# A nanobody on the helices of an Hpt domain

A histidine sat in the middle of the site, on a helix lined with lysines and nonpolar side chains. It belonged to an Hpt domain-containing protein from Flavobacteriaceae, the target of a 120-residue nanobody. All structures and binding effects described here were predicted by computer, not measured in a laboratory.

Target sequence: MDEVPNLDYICKLSAGNVTIKNKLINILKEEFPQDVINYHRKINNNELIEASQNVHKIKHKIMILGLVEDYNLSIKHELSLKENNIFFKEDFEIILKKISDYIIKIQE

Starting nanobody: QVQLQESGGGLVQAGGSLRLSCAASGRTDSIVMMAWFRQTPGKEREFVAAILWFSGATLYADSVKGRLTISRGNAKNTVSLQMNVLKPDDTAVYYCAANAPIGGELEQYWGQGTQVTVSS

Folding the sequences together gives this model.
């Protein structure tokens, strides 16, 4: 994957308002780690339908961070999980790590 | 691919209240955020409030915090803006906006706007 996370869409959503931009970033910083924990819990317990619901929530954060190809892959993973298929699991883990590493580095 | 229809604008006295509504139709399943913006003649469009569809988190401009409240409406794919303690400075055209991915891009859709006029 040659995509990197970025704040371009967050800047557009905030319409140049620094306070709103920072609030969006803080929401991602607070919510994403918990999203990952919840997803891993469902995968580890083989609750694949519930895991697909977690992927549904996560994919919108993937899109907001400008990761278009990763967003499309997350759709495929969501659909596969609904069919009790984990074919895209390892690919999705790469996306999760990329975002987790990025969020730690975002400076305010 | 997403159509937005505002309602609830009008004339109100300072200190009064008004409730705006916006209904989304079309390809609404992937909406990420819905928001309200406003614009007065001779000024740039200003962010007012937003609600993130996937988490329910709300965001407000400092100028409206505590007076205006965005929430999901009772109807499907509807957002409301409750406007309390209105001031003449709140006079503007209020636009509903929605953001949704289309063809790999996060696109922004706009309604036609609804006029809010606050008189002294």
């Amino acid at each position: 994957m040659d995509e990197v996370p970025n704040l371009d869409y967050i800047c557009k959503l905030s319409a140049g308002n620094v306070t709103i931009k920072n609030k969006l970033i803080n929401i991602l910083k607070e919510e994403f780690p918990q999203d990952v924990i919840n997803y891993h819990r469902k995968i580890n317990n083989n609750e694949l339908i519930e895991a697909s619901q977690n992927v549904h929530k996560i994919k919108h954060k993937i899109m907001i961070l400008g990761l278009v190809e990763d967003y499309n892959l997350s759709i495929k993973h969501e659909l596969s999980l609904k069919e009790n298929n984990i074919f895209f699991k390892e690919d999705f883990e790469i996306i999760l790590k990329k975002i987790s590493d990025y969020i730690i580095k975002i400076q305010e | 691919q997403v159509q937005l229809q505002e309602s609830g604008g009008g004339l109100v006295q300072a200190g009064g209240s008004l409730r705006l509504s916006c209904a989304a139709s079309g390809r609404t399943d992937s909406i990420v955020m819905m928001a309200w913006f406003r614009q007065t003649p001779g000024k740039e469009r200003e962010f007012v409030a937003a609600i993130l569809w996937f988490s329910g988190a709300t965001l407000y401009a400092d100028s409206v915090k505590g007076r205006l409240t965005i929430s999901r409406g009772n109807a499907k794919n509807t957002v409301s803006l409750q406007m309390n303690v209105l001031k003449p400075d709140d006079t503007a055209v209020y636009y509903c906006a929605a953001n949704a991915p289309i063809g790999g891009e996060l696109e922004q859709y706009w309604g036609q706007g609804t006029q809010v006029t606050v008189s002294s």

Numbering runs sequentially along each chain and follows no antibody scheme. The nanobody's CDR1 and CDR2 loops met the target's H60 and I64, CDR2 also reached I27 and E31, and CDR3 lay against Y9, L13, M63 and Y71. Each candidate carried swaps in the nanobody and was compared with the parent, the best design up to that point.

## The loops around the target's H60 and M63

The candidate S30->D/P101->V was expected to be a stronger binder and became the parent. In CDR3, valine kept proline's contacts with the target's M63 and Y71. In CDR1, aspartate grazed the target's Y71 as well as H60, while the binder's V32 and F54 left the target's I64. Neither swap could be credited alone.

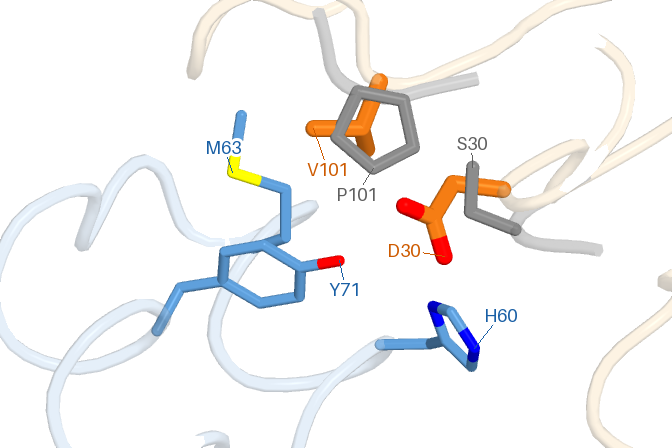
P101->V and S30->D are shown near the target's H60, M63 and Y71, with old side chains gray, new ones orange and target residues blue. The close-ups each come from a single predicted structure, whose polar contacts are dashed; the description keeps to bonds found in a majority of the models.

F54->Y/V101->M gave a weaker predicted binder. The added hydroxyl came with a shift of the CDR2 ring from the target's H60 and K61 to H56 and H60, and methionine traded the target's Y71 for Y9. The binder's D62 also lost its salt bridge to the target's K23, suggesting that the larger side chains altered how the nanobody sat.

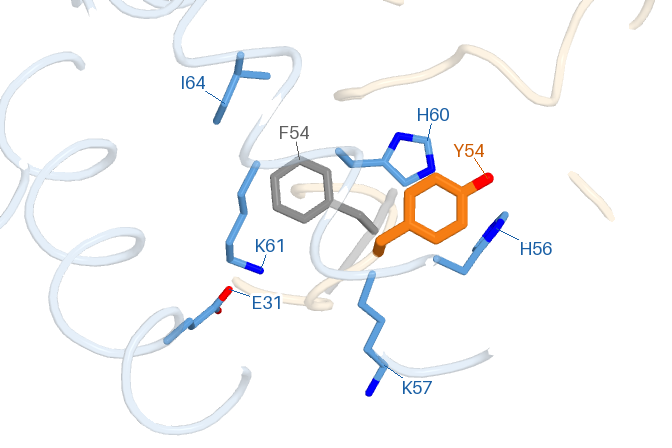
F54->Y is shown with the target's H56, K57, H60 and K61.

With S55->N/N99->L/E105->I/E107->W, a much weaker binder was expected. Asparagine retained CDR2's hydrogen bond to the target's E31, and leucine still touched the target's L13. Isoleucine, however, could not replace glutamate's hydrogen bond to the target's Y9, and tryptophan found no lasting partner. Added nonpolar surface apparently offered little in return.

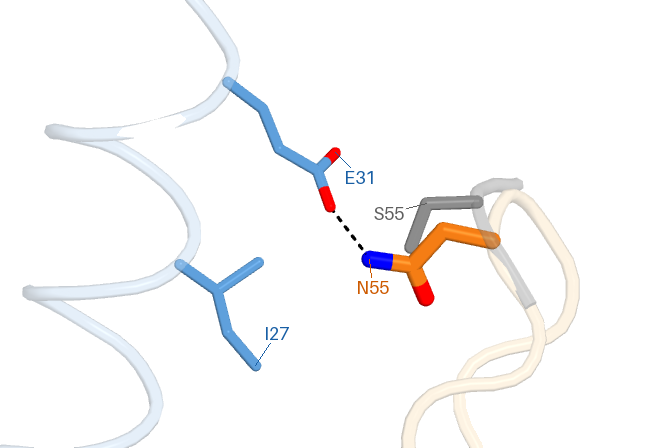
S55->N is shown beside the target's I27 and E31.

## CDR3 near the target's Y9 and L13, with CDR2

N99->Y/L106->Y was expected to be a weaker binder. Y99 stayed against the target's L13, but Y106 kept only the target's Y9, whereas leucine had touched both. The hydrogen bond from the binder's E105 to Y9 disappeared, so the two rings may have crowded this corner.

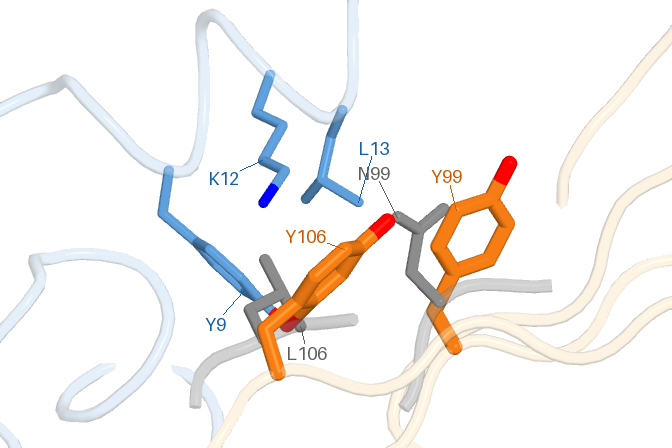
L106->Y and N99->Y are shown with the target's Y9, K12 and L13.

V101->I left the predicted strength about the same, and the parent stayed. The longer side chain kept the target's M63 and exchanged Y71 for Y9 and I64. The target's Y9 now hydrogen-bonded to the backbone of the binder's G104 instead of to E105. Gains and losses seemed to cancel.

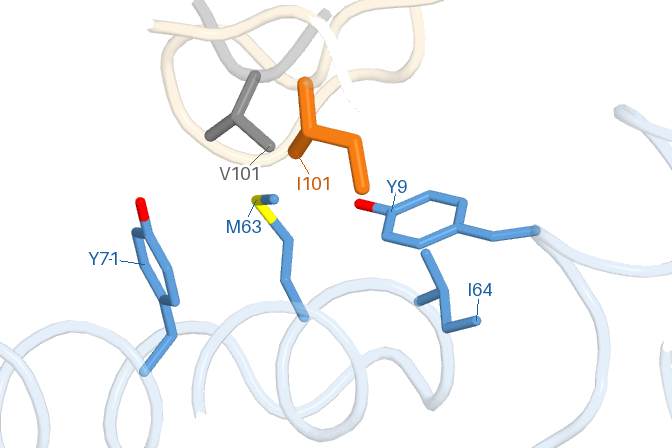
V101->I is shown among the target's Y9, M63, I64 and Y71.

A far weaker binder was predicted for L52->Y/L59->Y/N99->R/L106->I, which had no reliable modelled placement. The parent's L52 and L59 had covered the target's L24 and I27, and its N99 and L106 had met L13. Bulkier, more polar side chains plausibly fitted these greasy patches poorly.

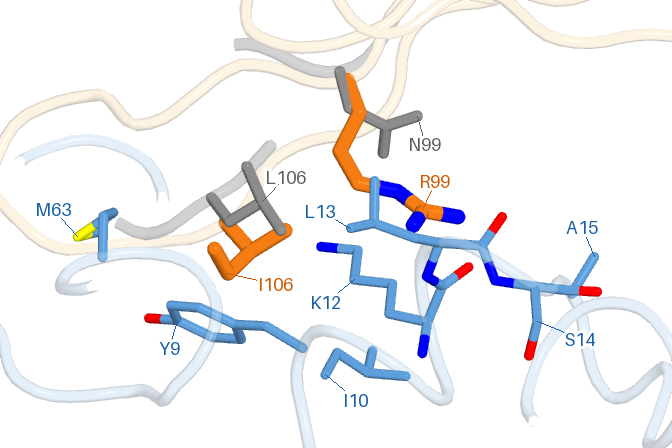
L106->I and N99->R are overlaid on the parent's pose near the target's Y9, K12 and L13.

On its own, L106->P was expected to make a weaker binder. Proline still touched the target's Y9 but no longer reached L13, and the neighboring E105 lost its hydrogen bond to Y9. The short, rigid ring probably cost both reach and a suitable loop shape.

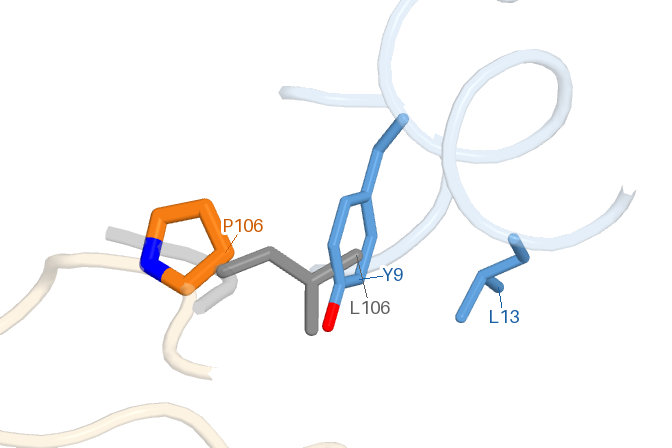
L106->P is shown against the target's Y9 and L13.

F54->Y/L106->D was expected to be a much weaker binder, and its position on the target was uncertain. Phenylalanine had rested on the target's H60 and K61, and leucine on Y9 and L13. Burying a charge in leucine's place would be costly, although the tyrosine could also have contributed.

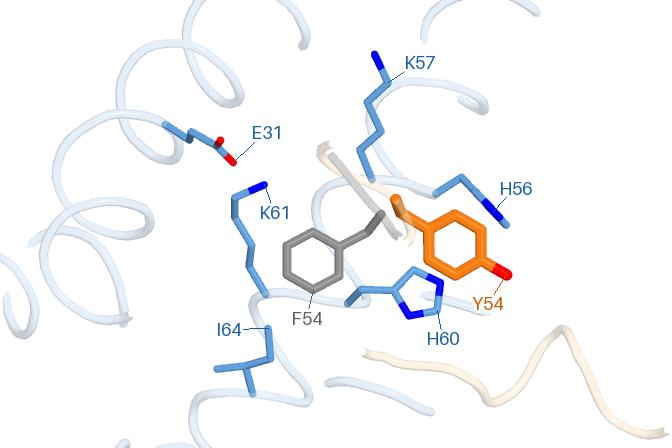
F54->Y is shown near the target's K57, H60, K61 and I64.

## The span from the target's E31 to Y71

For D30->S/S55->Q/V101->L/E105->Y, the expectation was a far weaker binder, with no dependable pose. The swaps replaced both the serine bonded to the target's E31 and the glutamate bonded to Y9, and enlarged the side chain on M63 and Y71. Disturbing both flanks at once may have been too much.

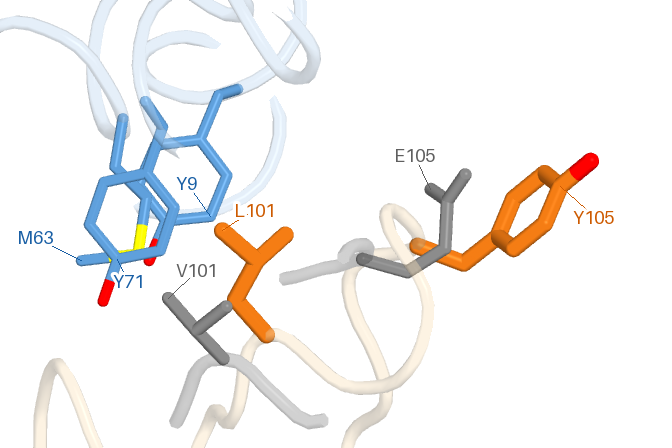
V101->L and E105->Y are shown with the target's Y9, M63 and Y71.

F54->A was expected to be a much stronger binder and became the parent. Alanine lay against the target's K57 and H60, where the ring had met H60 and K61. Elsewhere, the binder's V32 regained the target's I64, and the backbone of its L106 again hydrogen-bonded to the target's Y9. The ring had probably kept the nanobody from settling fully, despite making contacts of its own.

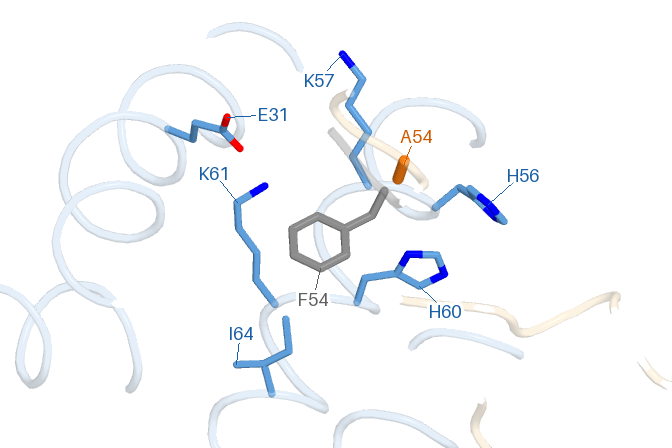
F54->A is shown beside the target's K57, H60, K61 and I64.

V32->D/L59->F yielded a far weaker predicted binder that could not be placed with confidence. Valine had sat on the target's H60 and I64, an unpromising place for a carboxylate. Leucine had fitted among the target's I20, K23 and L24, where a rigid ring may have lacked room.

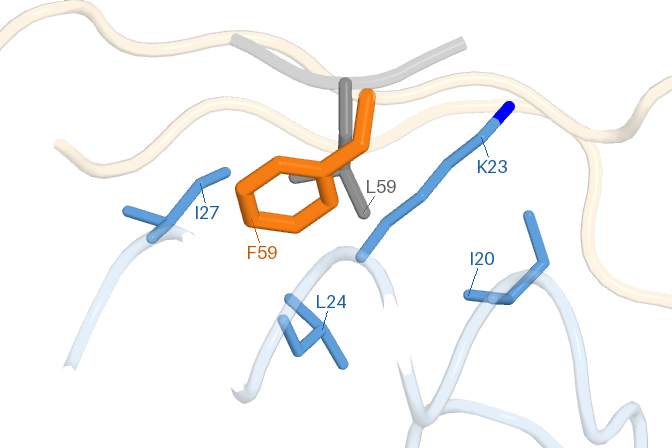
L59->F is shown among the target's I20, K23, L24 and I27.

The combination I31->Q/A54->N/T58->I/V101->W was expected to be a much weaker binder. Positions 31 and 58 lost their faint contacts with the target's H60 and I27. Asparagine gained a hydrogen bond to H60, and tryptophan moved from the target's Y71 to Y9 while keeping M63. The binder's D30 and S55 lost hydrogen bonds to the target's Y71 and E31, perhaps displaced by the added bulk.

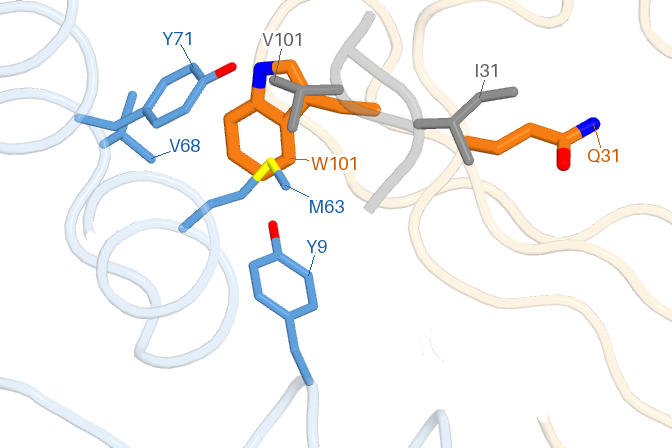
V101->W and I31->Q are shown with the target's Y9, M63, V68 and Y71.

Predictions made I31->A/V32->A/S55->N/V101->E a far weaker binder, without a trustworthy pose. The alanines thinned CDR1's cover of the target's H60 and I64, asparagine altered E31's partner, and glutamate put a charge where valine had met M63 and Y71. Loss of nonpolar contact was a likely cause.

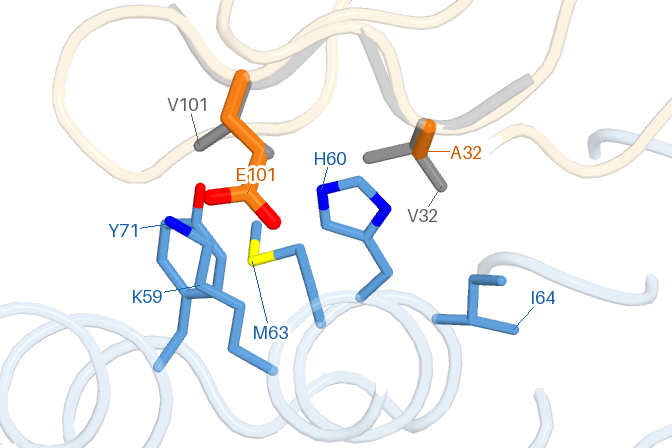
V32->A and V101->E are overlaid on the parent's pose near the target's H60, M63, I64 and Y71.

S55->I/G104->N was expected to be a much weaker binder, and its placement was unresolved. Isoleucine had no hydroxyl to offer the target's E31. Asparagine added a polar side chain where glycine had brushed the target's nonpolar M63 and V68. Either mismatch could have mattered.

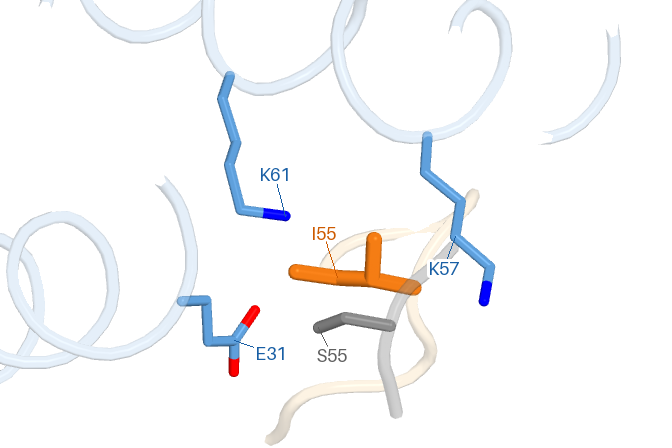
S55->I is shown near the target's E31, K57 and K61.

## CDR3 and the contacts beyond it

From N99->V/L106->T came a far weaker predicted binder, with no settled pose. Asparagine had touched the target's L13, while leucine had met Y9 through both side chain and backbone. The replacements branch close to the backbone and may have reshaped CDR3, and threonine offered less nonpolar surface.

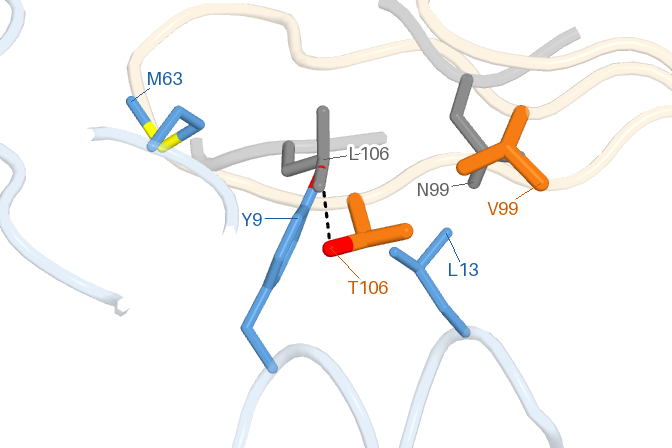
L106->T and N99->V are shown with the target's Y9, L13 and M63.

G103->D was expected to bind about as well as the parent, which was retained. Neither residue made a lasting contact with the target, so the charge probably faced solvent. A new contact between the binder's L106 and the target's M63 brought no evident benefit.

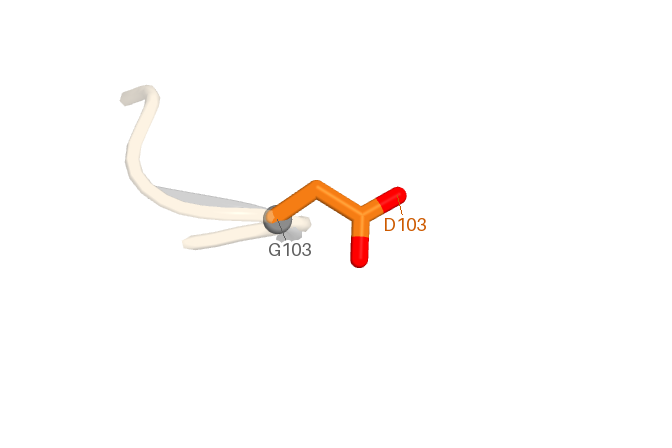
G103->D is shown with no target residue close enough to draw.

A stronger binder was expected from V32->I/A57->S/N99->A/G104->T, and it became the parent. Isoleucine kept valine's contacts with the target's H60 and I64. Serine gave up the target's I27 and took over the hydrogen bond to E31 from the binder's S55. Threonine settled on the target's V68, and as alanine drew back from L13, the binder's Q108 moved against it. These modest changes seemed to improve the fit, though their shares could not be separated.

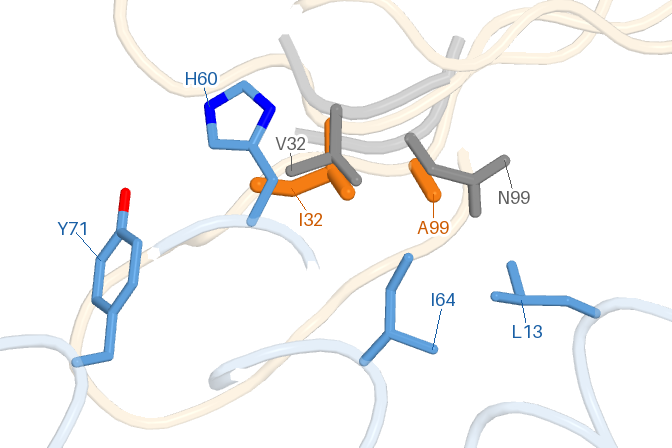
V32->I and N99->A are shown with the target's L13, H60, I64 and Y71.

I31->T/S55->E/L59->S/E105->V was expected to be a much weaker binder. Position 31 still only grazed the target's H60. E55 formed a salt bridge with the target's K61 but lay near the like charges of E31 and D35. Serine gave up leucine's contacts with the target's L24 and I27, and valine lost the hydrogen bond to Y9. Together these costs presumably outweighed the salt bridge.

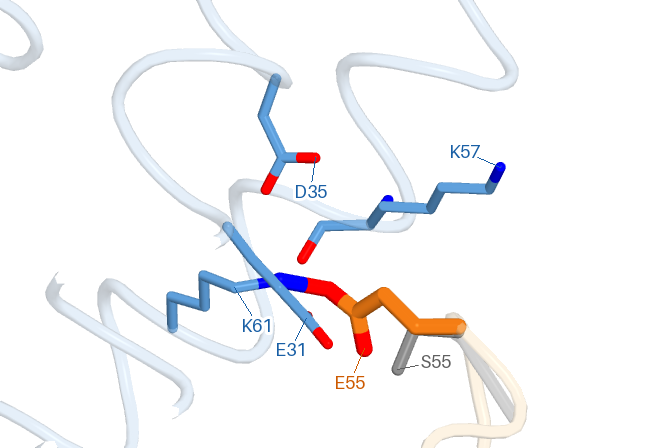
S55->E is shown among the target's E31, D35, K57 and K61.

## The whole interface

The best design carried S30->D/V32->I/F54->A/A57->S/N99->A/P101->V/G104->T. It had a confidently modelled interface and was expected to be a much stronger binder than the starting nanobody.

Final sequence: QVQLQESGGGLVQAGGSLRLSCAASGRTDDIIMMAWFRQTPGKEREFVAAILWASGSTLYADSVKGRLTISRGNAKNTVSLQMNVLKPDDTAVYYCAAAAVIGTELEQYWGQGTQVTVSS

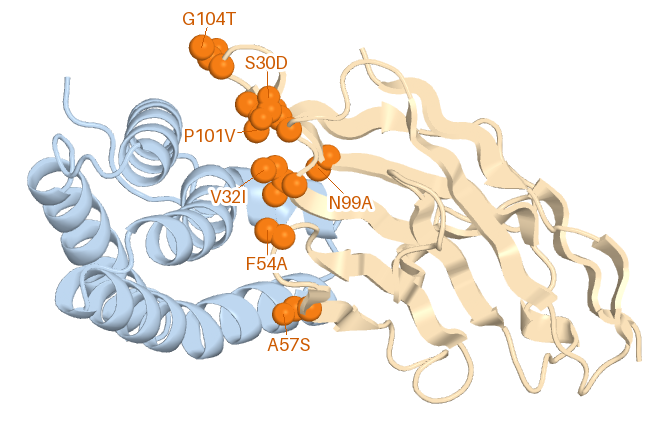
The final complex is shown with the target pale blue, the binder pale orange and side chains that differ from the start as orange spheres.

The predictions favored medium-sized aliphatic side chains on the target's nonpolar patches: the binder's I32 on H60 and I64, L59 on L24 and I27, V101 on M63 and Y71, and L106 on Y9. The clearest single-swap lessons were to keep position 54 small and to retain leucine over proline at 106.

Around those contacts, the favored design placed hydrogen bonds from its D30 to the target's Y71, from S57 to E31, and from E105 and the L106 backbone to Y9. Its framework D62 paired with the target's K23.

The predictions disfavored candidates with charges at binder positions 32, 101 or 106, aromatic rings at 59, 101 or 106, anything larger than serine at 55, or replacement of E105. Those swaps always came with others, so each warning remained an inference.